# Fitting a nanobody to a MarR-family regulator

How does a binder cover a surface where greasy side chains lie among charges, amides and exposed backbone? Burying carbon is favorable, but a polar group stripped of water needs a new partner. That was the problem posed by this site on an EPS-associated MarR-family transcriptional regulator from Sphingomonadales.

The target: MVSDKIAQQRDDVHFRVLRLLEARPDASQREIAEELGVSLGAINFCVKALIDKGHIKLANFKASKNKLGYVYVLTPEGIGHRAQLAAGFIKRKMAEFEAIQAELEQLRGEFDEDQAGLARE

The starting nanobody: QVQLVESGGGLVQPGRSLRLSCAASGYDLSILPMAWYRQAPGKQRELVASILLDGDTDYADSVKGRFTISRDNGKNTVYLQMNSLKPEDTAVYYCNVDNDDYWGQGTQVTVSS

The two are predicted to dock like this:
Amino acid sequence: MVSDKIAQQRDDVHFRVLRLLEARPDASQREIAEELGVSLGAINFCVKALIDKGHIKLANFKASKNKLGYVYVLTPEGIGHRAQLAAGFIKRKMAEFEAIQAELEQLRGEFDEDQAGLARE
Amino acid sequence: QVQLVESGGGLVQPGRSLRLSCAASGYDLSILPMAWYRQAPGKQRELVASILLDGDTDYADSVKGRFTISRDNGKNTVYLQMNSLKPEDTAVYYCNVDNDDYWGQGTQVTVSS
Repeated sequence: MVSDKIAQQRDDVHFRVLRLLEARPDASQREIAEELGVSLGAINFCVKALIDKGHIKLANFKASKNKLGYVYVLTPEGIGHRAQLAAGFIKRKMAEFEAIQAELEQLRGEFDEDQAGLARE
Repeated sequence: QVQLVESGGGLVQPGRSLRLSCAASGYDLSILPMAWYRQAPGKQRELVASILLDGDTDYADSVKGRFTISRDNGKNTVYLQMNSLKPEDTAVYYCNVDNDDYWGQGTQVTVSS
């Protein structure tokens, strides 16, 4: 149960990384970490896992004198894996949204009751 | 915390050798493209040598045949072996990973009689 939530969080990071790299293949791991709000070490581990499983690879392109010329490329297996992760990611994000809505509605109700009590005093 | 530390620089005579090291903590260097750069006073930083995930290496023309980049994944370290050093190799040498914007202090190499 705790391990299930850890695996789901890992899958969500993998999904977000695959989506980001598909849109921005030249992103560095530090840029990915900043955009996703996760540690650089976590992104490094995630990228290593995706490369080891054959979901992404590095491809060379024309190098400049001052930068290495490479991009991250999703393989056909990586595109399929992203698609597999999408349904679970969307489901979990919808559940988070609904939980946040319910909490905010409860807090707003509590605030309105407190203000009504102060007005009657 | 992620850190890269360059070391191994020094003052040497022309024709001699030095071995530079780039050690990491908090990073697994085995899955990162790595490069050595150098910057002489008043000059732009230039790419000297690179090593990719598949082990492919590349070198600036000015150092081909004299410099060798390598990595030791067991020690999480990347090296630059510099042989047959010339005065024009004098510079501060930096390692960099993944085209990161962050640059360390580097290690000074001075080749002089």

Every structure and outcome here was computed, and none was measured. Residues are numbered sequentially along each chain, without an antibody scheme. Each trial changed the best design so far, called the parent.

## 1. p.Ile31Phe

Compared with the starting design, p.Ile31Phe was predicted to enhance affinity. In the binder's CDR1, isoleucine had rested against the target's Lys48. Phenylalanine kept that contact and reached Asn44, Val47 and Ile51 on the same helix, so the broader ring probably buried more surface. The change was carried forward.

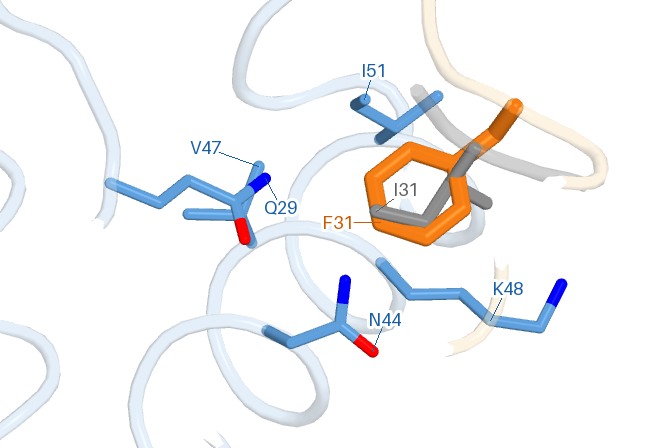
The p.Ile31Phe change, old side chain gray and new orange, with target Gln29, Asn44, Val47, Lys48 and Ile51 in blue. Only one of the repeated predictions is pictured each time, with dashes for its possible hydrogen bonds; the text follows the consensus of the predictions, so the two can differ.

## 2. p.Asn99Gly

With p.Asn99Gly, predicted affinity slipped, and the parent stayed. This CDR3 asparagine had lain against target Lys67, Leu68 and Tyr70 and hydrogen-bonded to the Leu68 backbone. Glycine only grazed the target loop. Losing the side chain, and perhaps loosening CDR3, could explain the cost.

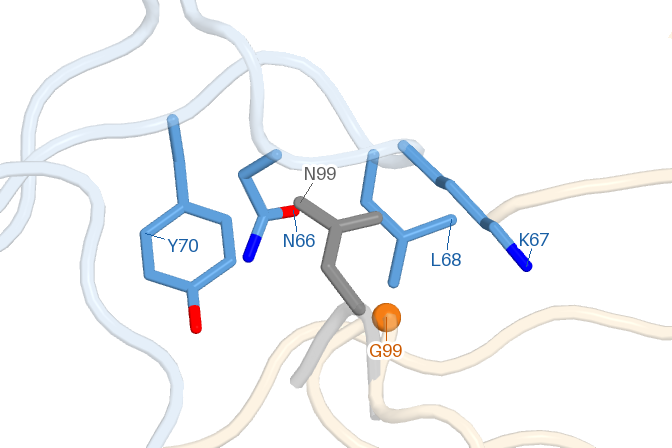
The p.Asn99Gly change with target Asn66, Lys67, Leu68 and Tyr70.

## 3. p.Asp28Leu

Of the parent and the p.Asp28Leu variant, the better predicted binder was the parent. Either CDR1 residue touched target Lys48 and made a backbone hydrogen bond to Asn44. Nearby, however, the binder's Phe31 lost its hold on target Asn44, Val47 and Ile51, suggesting an indirect cost.

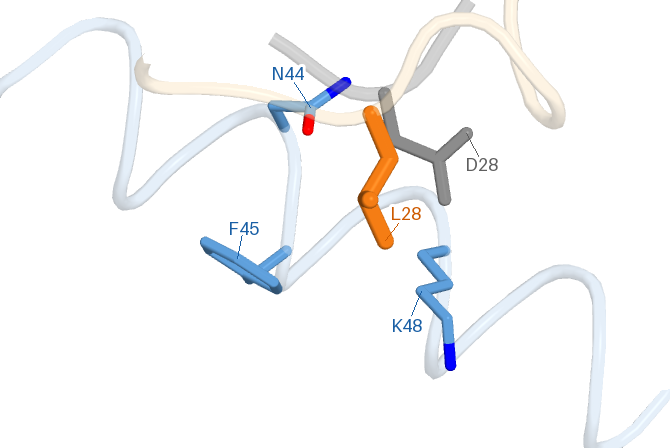
The p.Asp28Leu change with target Asn44, Phe45 and Lys48.

## 4. p.Asp101Val

So, p.Asp101Val versus the parent: they were predicted to bind about equally. The CDR3 aspartate had sat near the target's Glu31, also negative, whereas valine made no lasting contact. Removing that apparent repulsion brought no clear benefit, and the change was dropped.

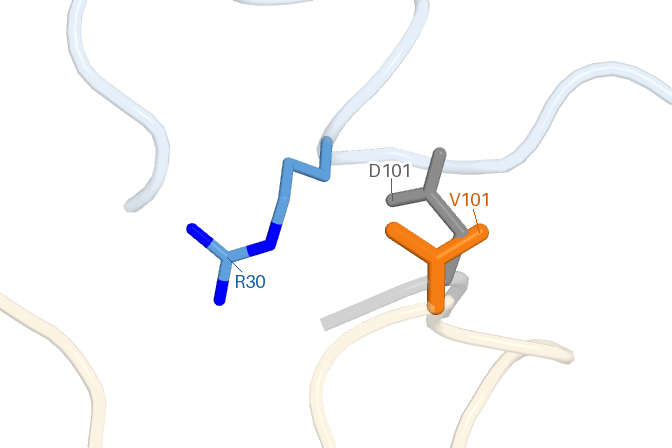
The p.Asp101Val change with target Arg30.

## 5. p.Pro33Val

For p.Pro33Val, the computed verdict was destabilizing for binding. The CDR1 proline had nestled against target Leu58 and Tyr70. The variant could not be placed reliably, so its contacts were unknown, but proline's ring restrains the backbone and may have held the loop in shape.

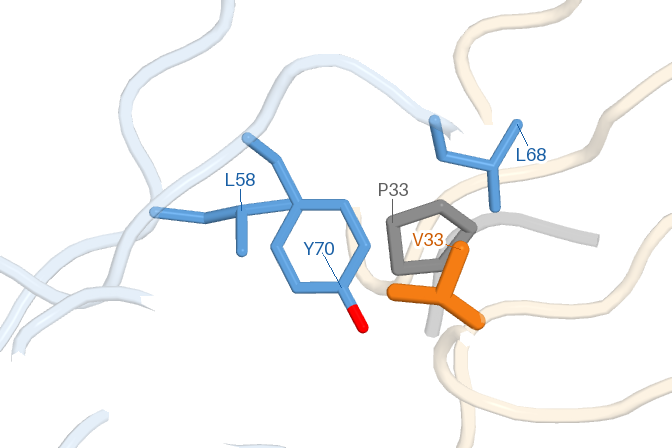
The p.Pro33Val change with target Leu58, Leu68 and Tyr70.

## 6. p.Met34Gln

The predicted outcome of p.Met34Gln was essentially unchanged affinity. Both CDR1 residues merely brushed target Leu68, which may be why added polarity mattered little. The binder's Asp28 gained a salt bridge to target Lys48, yet the parent stayed.

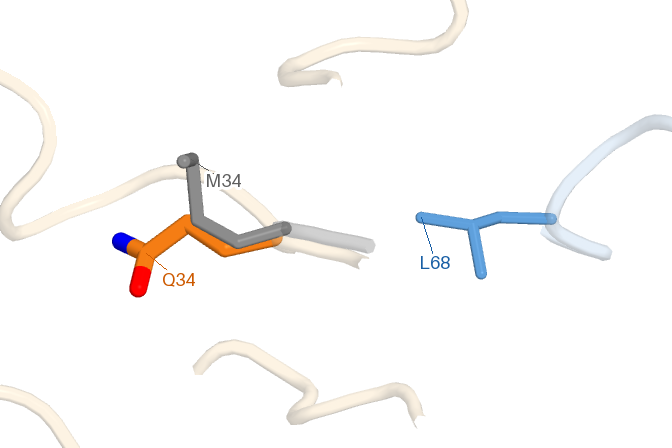
The p.Met34Gln change with target Leu68.

## 7. p.Leu32Phe

Relative to the parent, p.Leu32Phe was predicted to reduce affinity. The CDR1 leucine had skimmed target Gln29, Asn44 and Tyr72, and the ring pressed more closely on Gln29 and Asn44. But binder Tyr27 and Asp28 lost their contacts with target Asn44, and binder Val2 left target Leu40. The added bulk apparently displaced its neighbors.

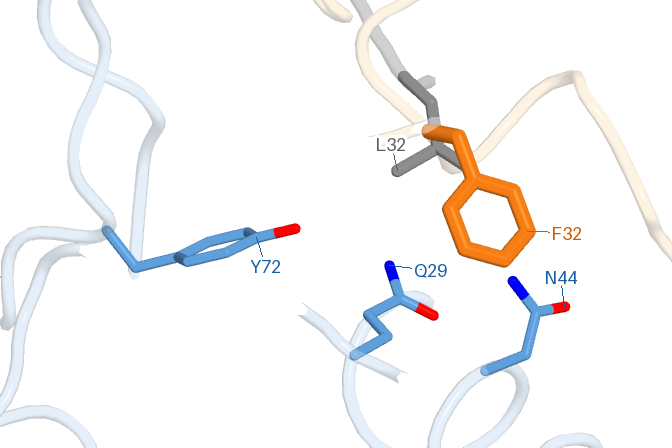
The p.Leu32Phe change with target Gln29, Asn44 and Tyr72.

## 8. p.Asp28Gly

When p.Asp28Gly was made, modelled affinity fell. The backbone hydrogen bond to target Asn44 survived, but this position no longer touched Lys48, and binder Phe31 came away from target Val47 and Ile51. Aspartate may have helped to seat CDR1 along that helix.

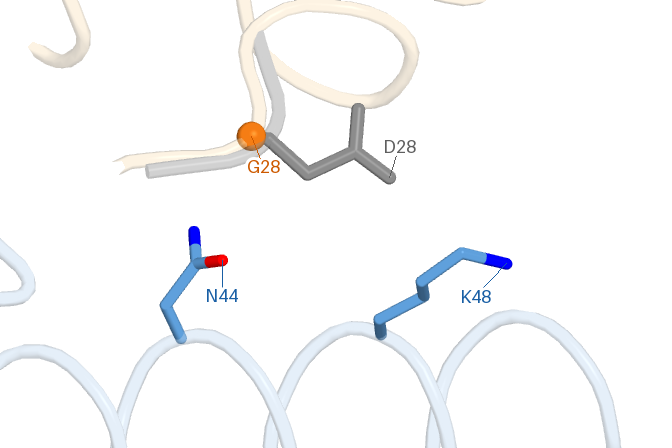
The p.Asp28Gly change with target Asn44 and Lys48.

## 9. p.Leu53Phe

Between the parent and p.Leu53Phe, neither was predicted to bind clearly better. The CDR2 leucine had leaned on target Leu58, and phenylalanine added Ala59. This strand seemed to accept either hydrophobic shape, and leucine was retained.

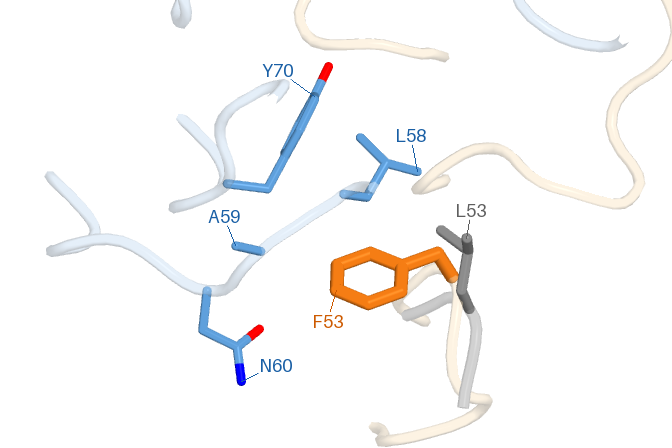
The p.Leu53Phe change with target Leu58, Ala59, Asn60 and Tyr70.

## 10. p.Pro33Ile

Now, p.Pro33Ile versus the parent: the variant was predicted to bind more weakly. Proline's fit against target Leu58 and Tyr70 gave way to an uncertain binding arrangement. Like valine, isoleucine is greasy and branched near the backbone, so hydrophobicity alone seemed unable to replace the ring.

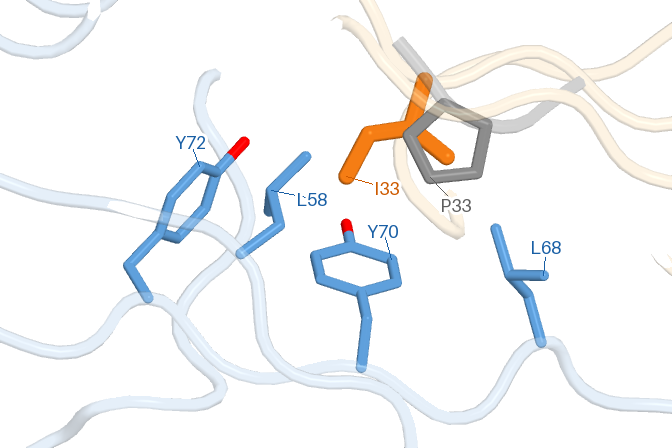
The p.Pro33Ile change with target Leu58, Leu68, Tyr70 and Tyr72.

## 11. p.Asn99Glu

The computed verdict on p.Asn99Glu was neutral for binding, and it was not adopted. Glutamate gave up asparagine's contacts, including the hydrogen bond to the target's Leu68 backbone, and settled against Gly69. Binder Pro33 also reached target Asn60, so the new contacts may have offset the losses.

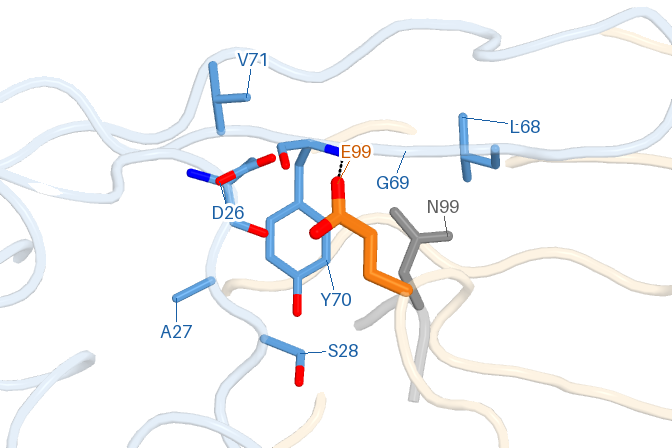
The p.Asn99Glu change with target residues including Leu68, Gly69 and Tyr70.

## 12. p.Ala35Lys

For p.Ala35Lys, the prediction was no real change in affinity. At the end of CDR1, lysine kept alanine's contact with target Leu68 and added a hydrogen bond to its backbone. The price of immobilizing and dehydrating a long, charged chain may have cancelled that gain. Alanine stayed.

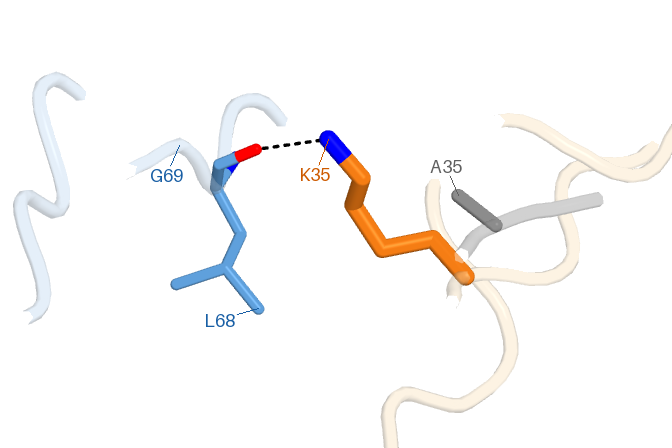
The p.Ala35Lys change with target Leu68 and Gly69.

## 13. p.Asp98Asn

Compared with the parent, p.Asp98Asn was predicted to enhance affinity, and it was carried forward. The CDR3 aspartate had touched target Ser28 and Gln29 and hydrogen-bonded to the Gln29 backbone, Tyr70 and Tyr72. Asparagine simply rested on Tyr70, so the contacts did not explain the gain. Possibly a neutral amide cost less to bury.

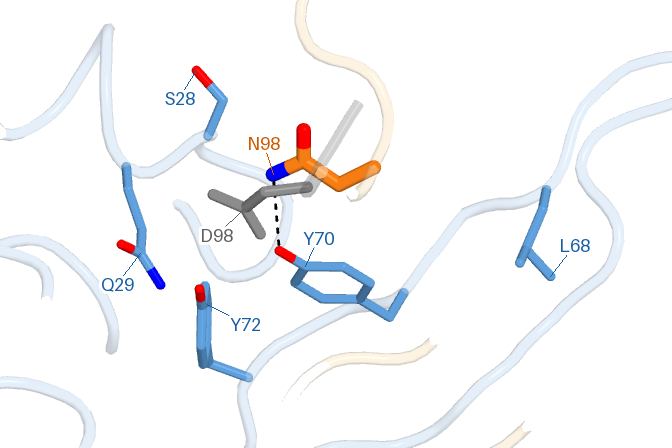
The p.Asp98Asn change with target Ser28, Gln29, Leu68, Tyr70 and Tyr72.

## 14. p.Tyr102Met

With p.Tyr102Met, predicted affinity climbed, and the variant became the parent. The CDR3 tyrosine had lain against target Arg30, while methionine hardly reached Arg30 or Leu40. Elsewhere, binder Leu52 met target Lys67 and binder Leu53 met target Ala59 and Asn60, although other contacts lapsed. Removing the ring may have let the nanobody settle toward CDR2.

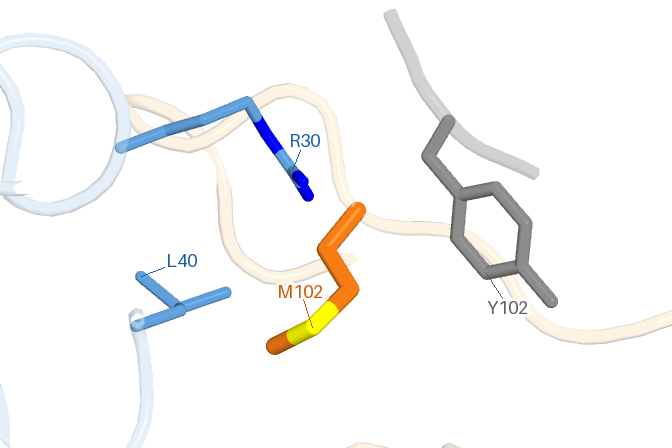
The p.Tyr102Met change with target Arg30 and Leu40, the old binder laid onto the new pose.

## 15. p.Leu32Phe

Of the new parent and its p.Leu32Phe variant, the parent was by far the better predicted binder. Leucine now sat against target Tyr70, and with phenylalanine no trustworthy placement emerged. The penalty was larger than before, perhaps because there was now less room for a ring.

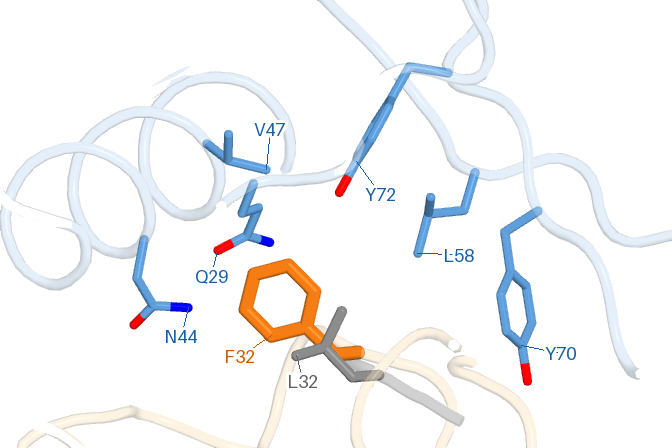
The p.Leu32Phe change with target residues including Gln29, Asn44 and Tyr70.

## 16. p.Asp28Thr

So, p.Asp28Thr versus the parent: the variant was expected to bind more weakly. Threonine preserved the contacts with target Asn44 and Lys48, but CDR2 shifted, with Leu52 leaving target Lys67 and Leu53 leaving target Ala59 and Asn60. Other contacts formed, so the cause remained uncertain.

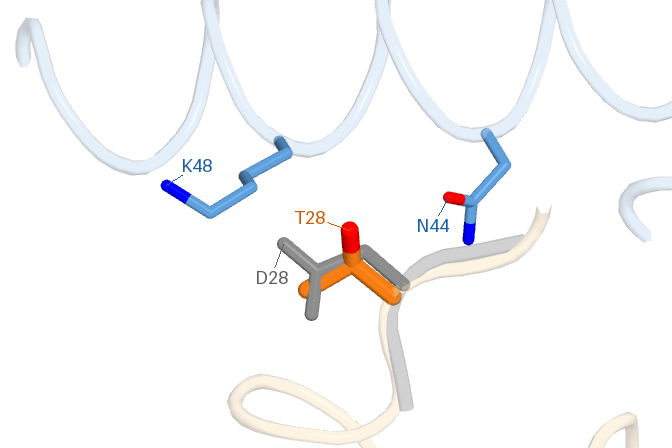
The p.Asp28Thr change with target Asn44 and Lys48.

## 17. p.Asn99Leu

For p.Asn99Leu, the computed verdict was destabilizing for binding. In this parent, asparagine lay against target Tyr70 and hydrogen-bonded to its backbone. Leucine's side chain could not form that bond and found no steady partner. Given the earlier glycine and glutamate results, the position seemed to prefer a polar side chain that reached the target.

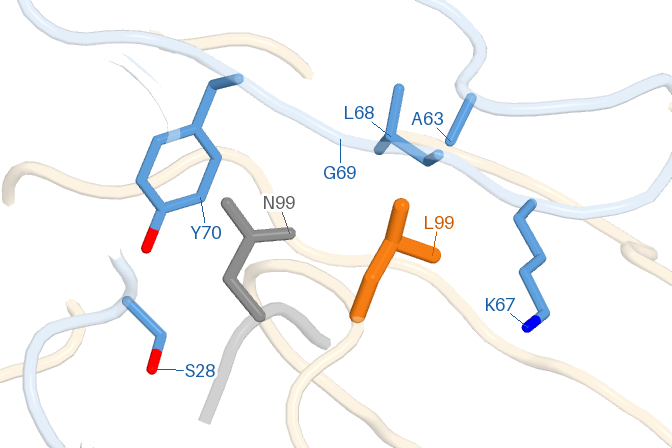
The p.Asn99Leu change with target residues including Leu68, Gly69 and Tyr70.

## The resulting design and its lessons

The best design combined p.Ile31Phe/p.Asp98Asn/p.Tyr102Met. It was predicted to bind far better than the start, with moderate confidence in its modelled interface.

Its sequence: QVQLVESGGGLVQPGRSLRLSCAASGYDLSFLPMAWYRQAPGKQRELVASILLDGDTDYADSVKGRFTISRDNGKNTVYLQMNSLKPEDTAVYYCNVNNDDMWGQGTQVTVSS

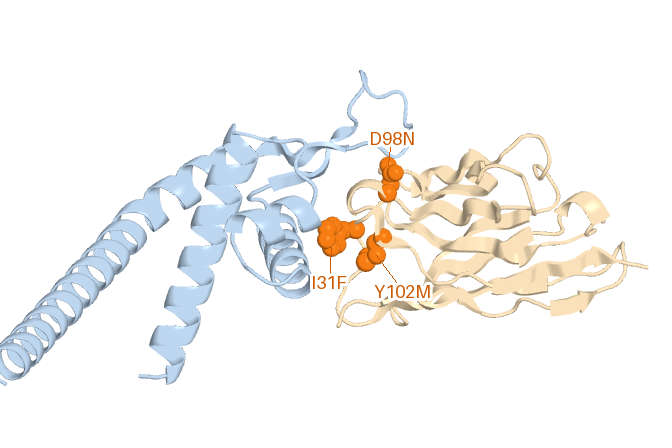
The final complex, target pale blue and binder pale orange, with side chains that differ from the start as orange spheres.

Along the target helix from Asn44 to Ile51, the predictions favored a broad aromatic side chain at binder position 31, with aspartate at 28 ahead of leucine, glycine or threonine. Around target Leu68 and Tyr70, they favored a binder with leucine at 32, proline at 33, a neutral amide at 98 and a polar side chain at 99. Methionine was preferred to tyrosine at 102, while either leucine or phenylalanine served at 53. Binder Tyr27, Asp58 and Asp100 also made polar contacts in the final model, but went untested.

The predictions argued against a bulky ring at binder position 32, valine or isoleucine at 33, and glycine or leucine at 99. An extra hydrogen bond or a relieved repulsion was not enough in itself. What they appeared to favor was a nanobody whose loops could all settle on the target together.